Side-chain swaps in a minibinder against a GNAT family acetyltransferase

Our target is an acetyltransferase (GNAT) family protein from Actinomycetota.

Here is the target sequence: MVTTRIRRSSADDLDALVGLGREYCAADGHAFDEATVRSGFAGVVADDTHGAVLVAEVESAVVGYAVVSWGWSIEIGGLDVVLDEIYVRPKGRGVGGRLLAAVEALCRDVGAKRVFLETEPDNERARRWYAANGFETEPSIWMSKELG

And here is the starting minibinder: GENIEITALWLTPISKTHVIISVEAETDSGEKTITFDAKAKGGKEIDLDEIERDIKAAIDEFIAKGSENSSIEVLRDALLKPLEGFDILAITIN

The predicted pose of the binder on its target:
Amino acid sequence: MVTTRIRRSSADDLDALVGLGREYCAADGHAFDEATVRSGFAGVVADDTHGAVLVAEVESAVVGYAVVSWGWSIEIGGLDVVLDEIYVRPKGRGVGGRLLAAVEALCRDVGAKRVFLETEPDNERARRWYAANGFETEPSIWMSKELG
Amino acid sequence: GENIEITALWLTPISKTHVIISVEAETDSGEKTITFDAKAKGGKEIDLDEIERDIKAAIDEFIAKGSENSSIEVLRDALLKPLEGFDILAITIN
């Protein structure tokens, strides 16, 4: 029997999360900047000001995470949550689905109206996975500008 | 009874007082998962180590009784004992 915990992060998880962030960047084909990733996790790992991190432990080893951030939507009339990142080390059988279910449960517990995410249009596997979990494509285009 | 092999335990605390607990098993009729939506009585903060130990002890006791009268429903009922300190909001078997 394999025991898995899905739990809220704490400051003690920071090094493990940075390590998993490195794996995520490698799998996604993005350059990894440790200082930037560490700063990002440090801002959410220990308190809920900006969002929250859930971690997955398999036999006490941290093997996955999900990061959410809080938004507020006038159109929805309240708390609107972004699922920013979700990553599970390979061979994490079913851990991804459990993490996503825990994200949904957390969002309901904090009174969120909606959870939404971005995924690349050519990532057909991810799009099918999110659709199987009840996500629908939004009829919107997201645009950005660097404020360097 | 049916042959039941418990294969996984999942603990998902969503707040200090609210936890989702899932037990996966292989049975003669296929894979089954029992899920408890549990809220600690009286607002007591959840001790995950205590729950894990108590759930594992209940699983060990269930296994020790053998397959004579085993079923997924008997396992579900055995798992309620360590959860007596919780209000069970939902139980599902899938």

Every complex we discuss is modelled, and every binding outcome is a prediction from those models, not a measurement.

We begin on the binder's first helix. With Glu52→Lys, the binder ends up with far worse predicted binding than the starting design. The glutamate rests against target Thr3 and forms a salt bridge with target Arg5, whereas the lysine mutant cannot be placed reliably on the target. Putting a positive charge beside an arginine is the likely problem. We keep the starting design.

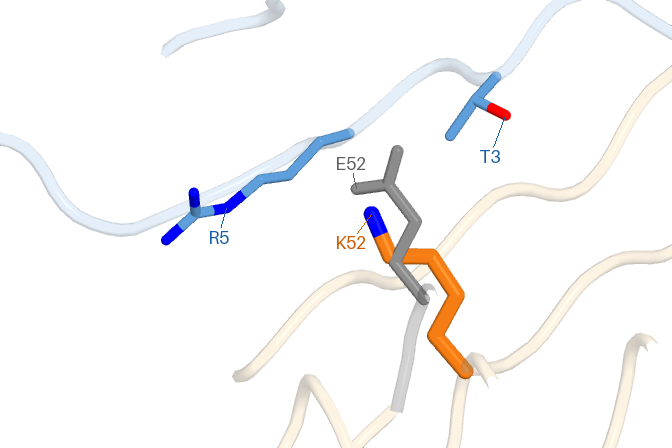
Binder swap Glu52→Lys beside target Thr3 and Arg5, with the old side chain in gray, the new one in orange and target residues in blue. Each close-up shows one of several predicted models, with close polar atoms joined by dashes; the text counts only contacts that most of the models share.

Next is His18→Arg, on the binder's second strand. In the model, this swap appears to leave the binder better at binding than the starting design. Neither the histidine nor the arginine stays in touch with the target, so the contacts do not explain the gain. This mutant becomes the current lead.

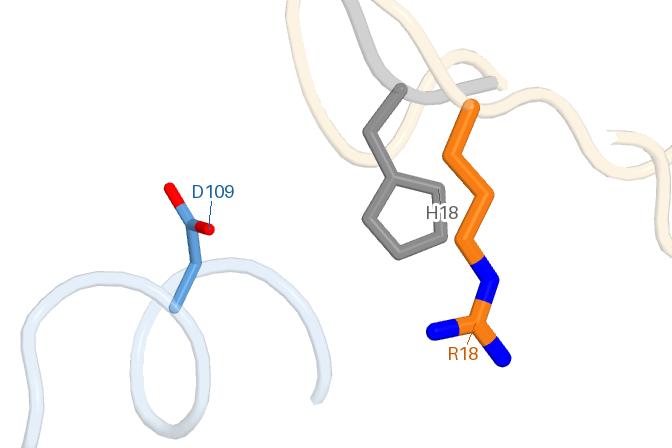
Binder swap His18→Arg, shown with target Asp109.

The binder bearing Asp49→Glu, in the first helix, is predicted to underperform the current lead by a wide margin. The aspartate makes a salt bridge with target Arg5, and with glutamate no convincing complex emerges. The charge is unchanged and the side chain is just one carbon longer, which suggests that reach and geometry matter here. Asp49 stays.

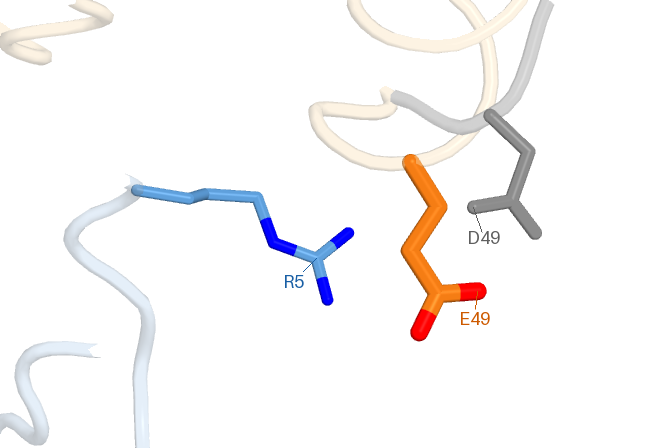
Binder swap Asp49→Glu, shown with target Arg5.

Trp10→Asn, on the binder's first strand, favors predicted binding relative to the current lead. The tryptophan lies against target Thr4, Val95 and Arg98. The much smaller asparagine keeps only the contact with Arg98, but adds a hydrogen bond to it. Elsewhere, the backbone of binder Leu48 gains a hydrogen bond to target Arg5. A compact polar group may suit this spot beside an arginine better than a bulky ring does. We carry Asn10 forward along with Arg18.

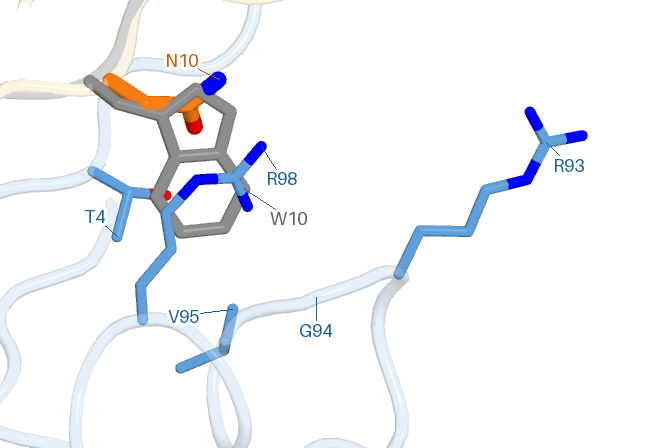
Binder swap Trp10→Asn, with nearby target residues including Thr4, Val95 and Arg98.

According to the prediction, the neighboring swap Leu9→His makes the binder far worse than the current lead at holding the target. The leucine's backbone hydrogen bonds to the backbones of target Val2 and Thr4, as adjacent strands do in a sheet, and its side chain leans on target Thr3. With histidine, the binder's placement becomes uncertain. Perhaps a polar ring fits poorly enough to upset that strand pairing. We keep the leucine.

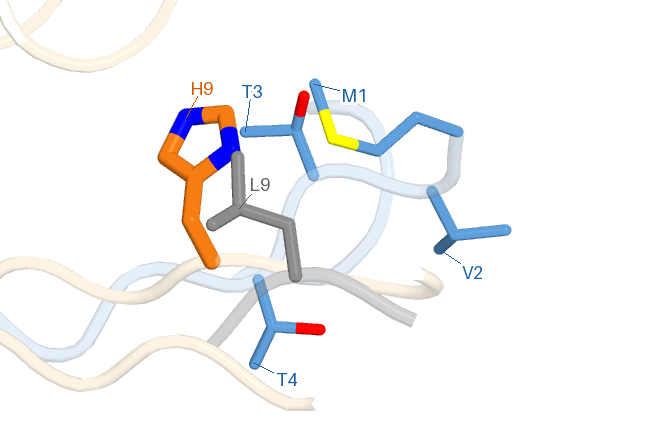
Binder swap Leu9→His, alongside target Met1, Val2, Thr3 and Thr4.

Back on the binder's helix, the model says Asp49→Thr weakens the interface compared with the current lead. The salt bridge to target Arg5 becomes a hydrogen bond, and binder Leu48 loses its backbone bond to the same arginine. Taken with the glutamate mutant, this suggests that the position needs both a negative charge and a short side chain, so we retain aspartate.

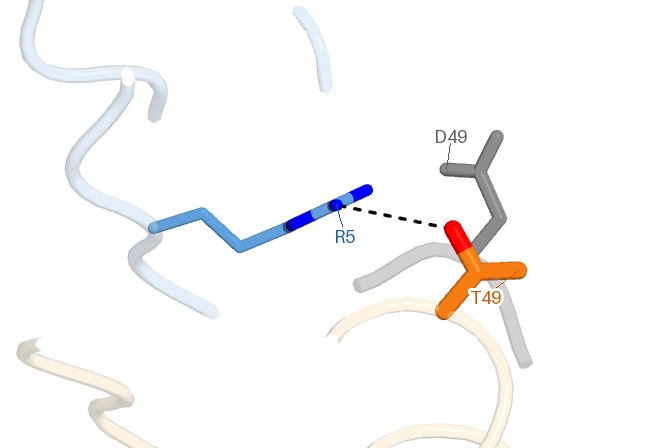
Binder swap Asp49→Thr, shown with target Arg5.

As for Ser22→Trp, on the second strand, the binder ends up with much poorer predicted binding than the current lead. The serine only grazes target Arg98, yet the tryptophan mutant yields no dependable complex. There may simply be no room for so large a ring. Ser22 stays.

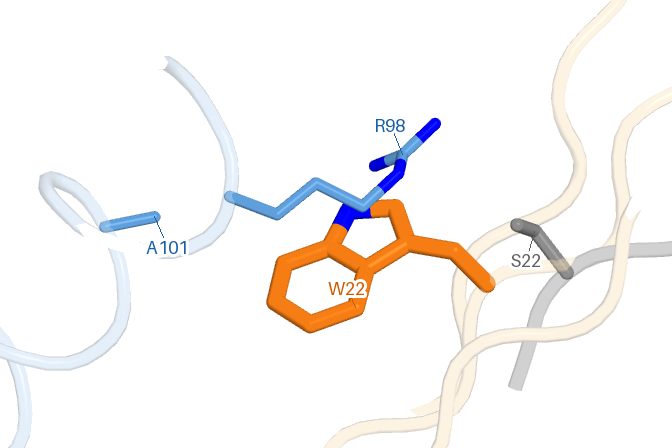
Binder swap Ser22→Trp, shown with target Arg98 and Ala101.

In this model, Gly85→Asp, in a binder loop, appears to leave binding no better or worse than the current lead's. Neither residue makes lasting contact with the target, which is probably why the added charge matters so little. The swap is not kept.

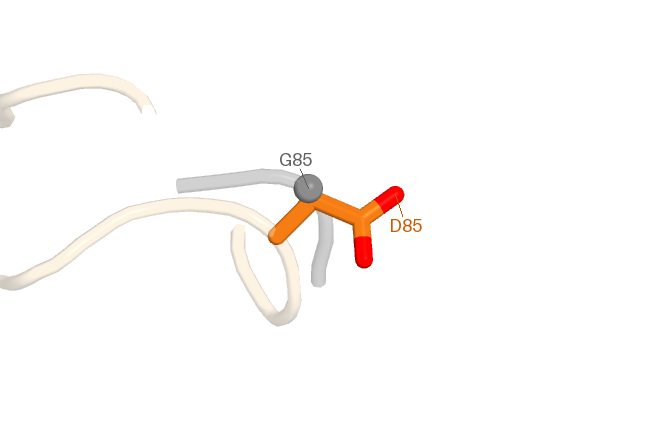
Binder swap Gly85→Asp, with no target residue near enough to be drawn.

The binder bearing Glu52→Asp is predicted to perform like the current lead. The shorter acid only brushes target Thr3 and Arg5, giving up the salt bridge, and binder Leu48 loses its backbone bond to Arg5. A negative charge near that arginine may be enough at this position, even without a direct bridge. We stay with glutamate.

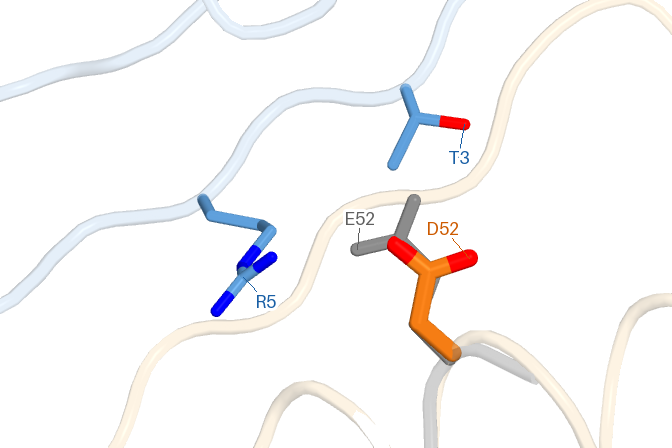
Binder swap Glu52→Asp, beside target Thr3 and Arg5.

At the same helix position, Glu52→Leu disfavors predicted binding relative to the current lead. Leucine still touches target Thr3 but cannot form the salt bridge with target Arg5. Hydrogen bonds from binder Leu48 to that arginine and from binder Lys56 to target Thr3 also disappear. Since aspartate is tolerated, the missing charge is a plausible cause. We set this mutant aside.

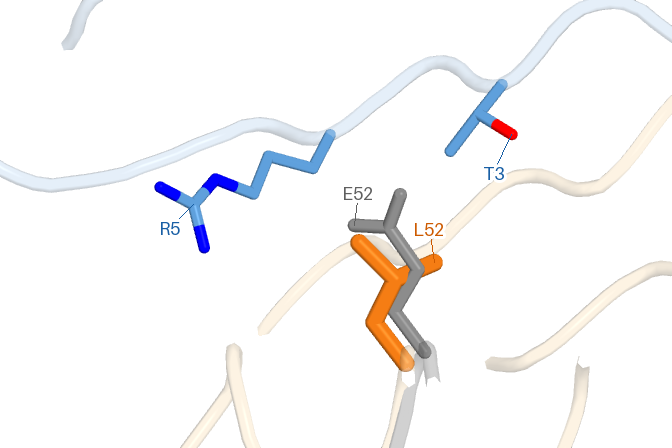
Binder swap Glu52→Leu, beside target Thr3 and Arg5.

According to the prediction, Thr7→Ile, on the first strand, makes the binder no better or worse than the current lead at holding the target. Both residues bond to target Val2 backbone to backbone, so the side chain seems to matter little. Thr7 remains.

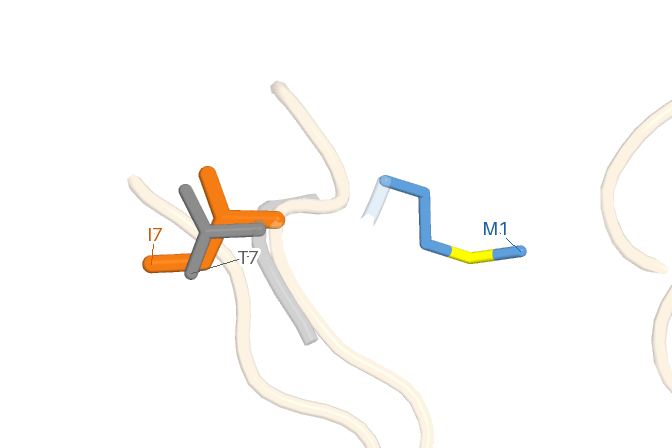
Binder swap Thr7→Ile, shown with target Met1.

Farther along that strand, the model says Pro13→Glu greatly strengthens the interface over the current lead. Proline rests on target Ile6 but has no amide hydrogen to donate. Glutamate makes a backbone-to-backbone hydrogen bond with that isoleucine, lies against target Arg7 and Arg8, and bonds to the backbone of Arg8. Binder Ile14 now touches target Asp109, and the Arg18 we introduced earlier forms a salt bridge with it. Removing the proline probably lets the strand pairing run farther, and an acid should be comfortable beside arginines. Glu13 joins Asn10 and Arg18 in the current lead.

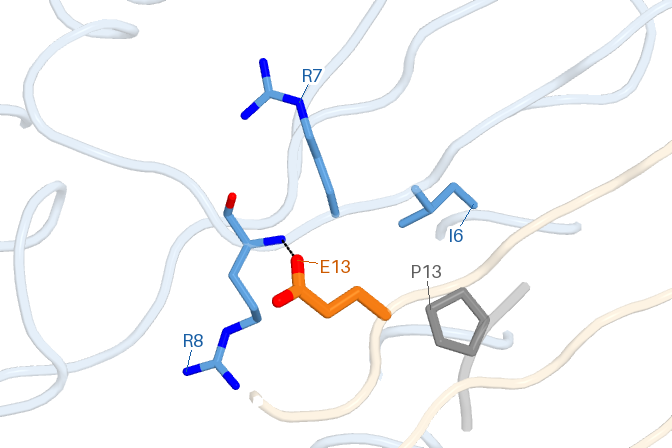
Binder swap Pro13→Glu, alongside target Ile6, Arg7 and Arg8.

With Lys56→Ile, in the first helix, the binder ends up with worse predicted binding than the current lead. Both side chains touch target Met1, but isoleucine cannot make lysine's hydrogen bond to target Thr3, and binder Glu52 also parts from Thr3. New contacts from binder Leu9 to target Met1 and from binder Asn10 to target Thr4 apparently do not compensate. We keep lysine.

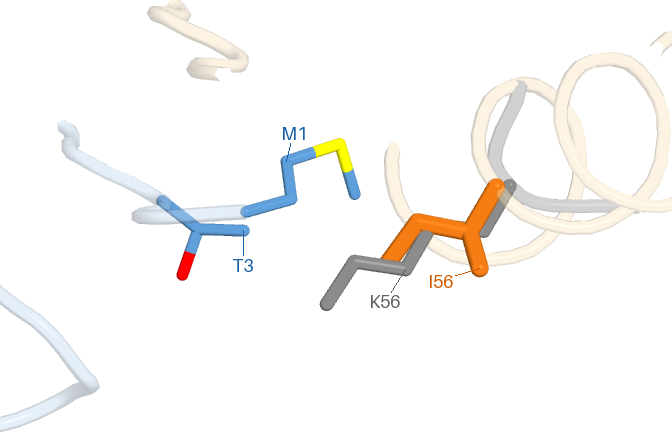
Binder swap Lys56→Ile, shown with target Met1 and Thr3.

Now Thr7→Ile returns, this time with Glu13 in place. In the model, it again appears to leave the binder level with the current lead. The backbone bond to target Val2 persists as before, and threonine stays.

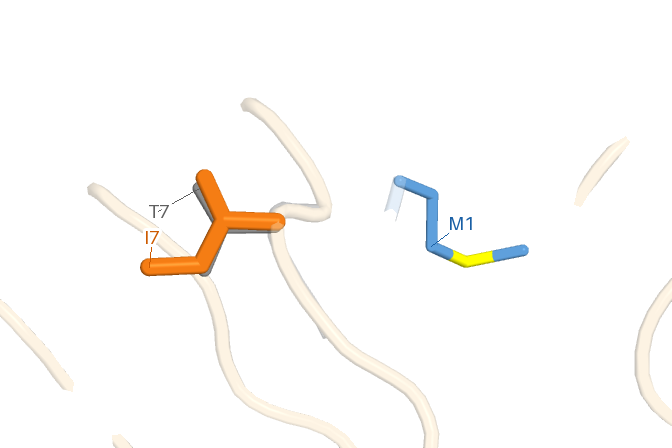
Binder swap Thr7→Ile, drawn beside target Met1.

The binder bearing Glu24→Thr, on the second strand, is expected to perform like the current lead. Glutamate forms a salt bridge with target Arg98, while threonine has no regular partner on the target. That bridge therefore seems to contribute little. The swap is not carried forward.

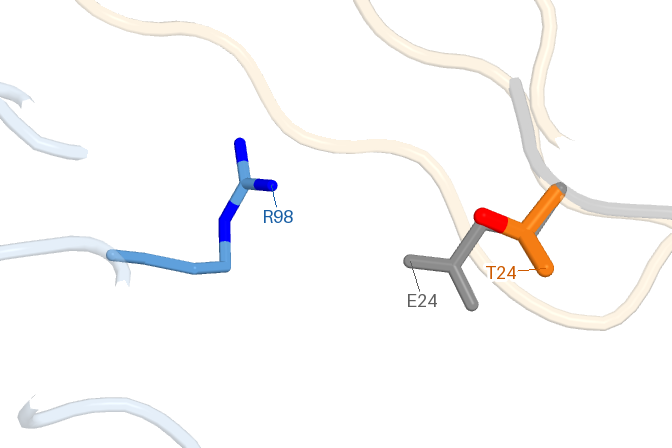
Binder swap Glu24→Thr, shown with target Arg98.

Leu9→Pro, within the binder's pairing strand, strongly disfavors predicted binding relative to the current lead. Proline touches only target Met1, losing leucine's backbone bonds to target Val2 and Thr4 and its contact with Thr3. Binder Thr7, Asn10 and Lys56 also lose interactions with target Val2, Arg98 and Met1, respectively. With its constrained ring and no amide hydrogen, proline probably breaks the pairing here, mirroring what we infer at position 13. Leu9 stays.

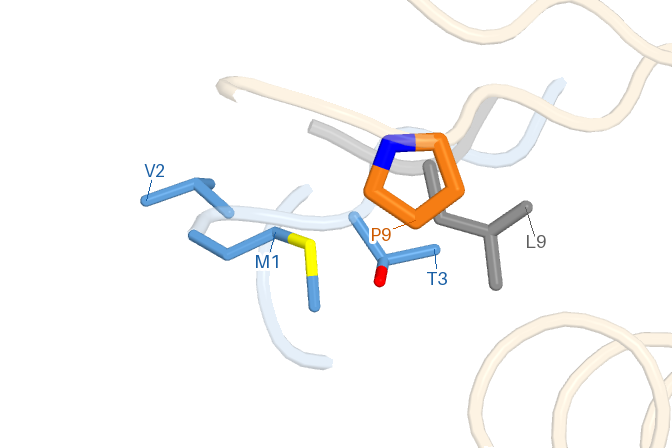
Binder swap Leu9→Pro, alongside target Met1, Val2 and Thr3.

According to the prediction, Glu52→Phe makes the binder worse than the current lead at holding the target. The ring keeps contact with target Thr3, but the salt bridge to target Arg5 is gone. Binder Leu9 and Lys56 lose their interactions with Thr3, and binder Leu48 no longer touches Arg5, although Leu9 picks up target Met1. As with leucine, hydrophobic contact seems a poor substitute for negative charge. We retain glutamate.

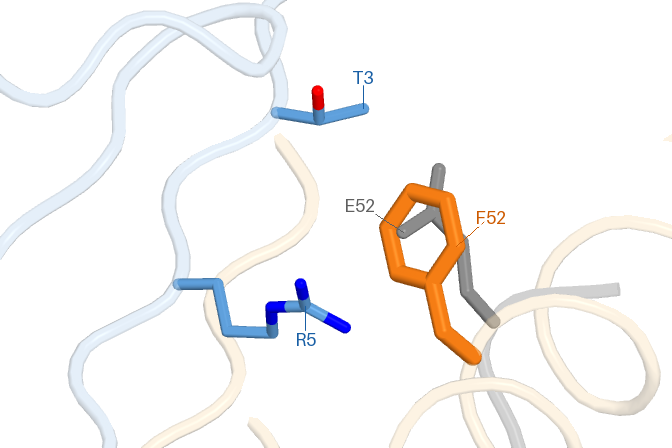
Binder swap Glu52→Phe, beside target Thr3 and Arg5.

On the binder's first strand, the model says Leu11→Gly weakens the interface compared with the current lead. The backbone bonds to target Thr4 and Ile6 survive, but no side chain remains to rest on target Arg5. The neighbors shift too: binder Asn10 trades its hydrogen bond to target Arg98 for one to Thr4, while binder Leu9 and Glu52 leave target Thr3 to lean on Met1 and Arg5, respectively. Lost packing and a more flexible strand may both contribute. We keep leucine.

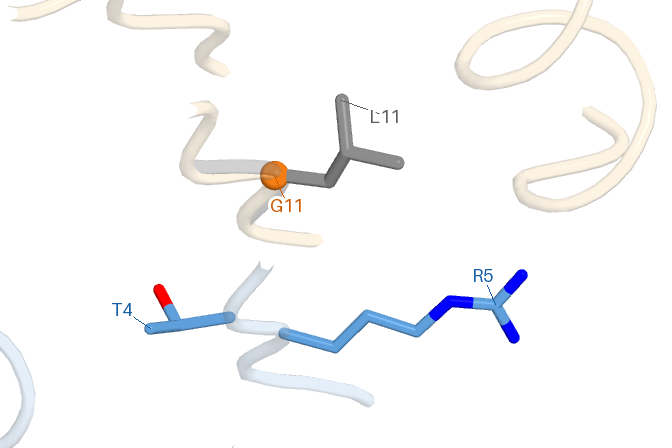
Binder swap Leu11→Gly, shown with target Thr4 and Arg5.

The best design overall carries Trp10→Asn/Pro13→Glu/His18→Arg. It is predicted to bind far better than the starting design, and its interface is modelled with confidence.

Here is its sequence: GENIEITALNLTEISKTRVIISVEAETDSGEKTITFDAKAKGGKEIDLDEIERDIKAAIDEFIAKGSENSSIEVLRDALLKPLEGFDILAITIN

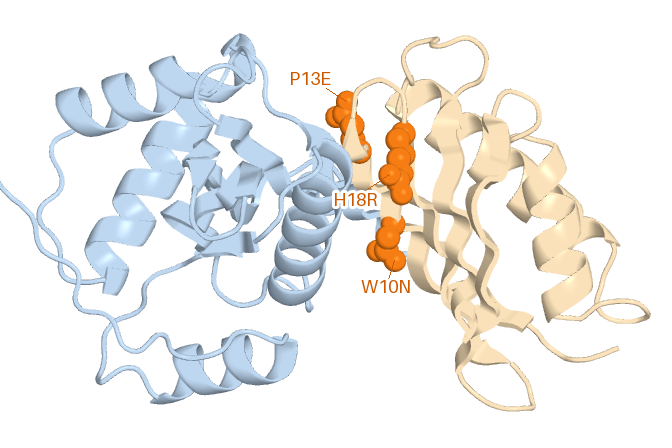
The whole final complex, with the target in pale blue, the binder in pale orange and the side chains of Trp10→Asn/Pro13→Glu/His18→Arg as orange spheres.

So what does this target want from a binder? The predictions favor a first strand that pairs with the target's backbone from Val2 to Ile6, through binder positions 7, 9, 11 and 13. They favor leucines at 9 and 11 against target Thr3 and Arg5, a small polar asparagine at 10 facing target Arg98, and glutamate at 13 beside target Arg7 and Arg8. Arginine is preferred at binder position 18, where it pairs with target Asp109 once Glu13 is present.

On the binder's helix, the predictions favor negative charge around target Arg5, with aspartate at 49 and either acid at 52, plus a lysine at 56 that can hydrogen bond to target Thr3. Binder positions 7, 24 and 85 tolerate the swaps tried. The things to avoid, by these predictions, are proline in the pairing strand, histidine at 9, glycine at 11, a bulky ring at 10 or 22, a longer or uncharged side chain at 49, a positive or hydrophobic one at 52, and losing the hydrogen bond donor at 56.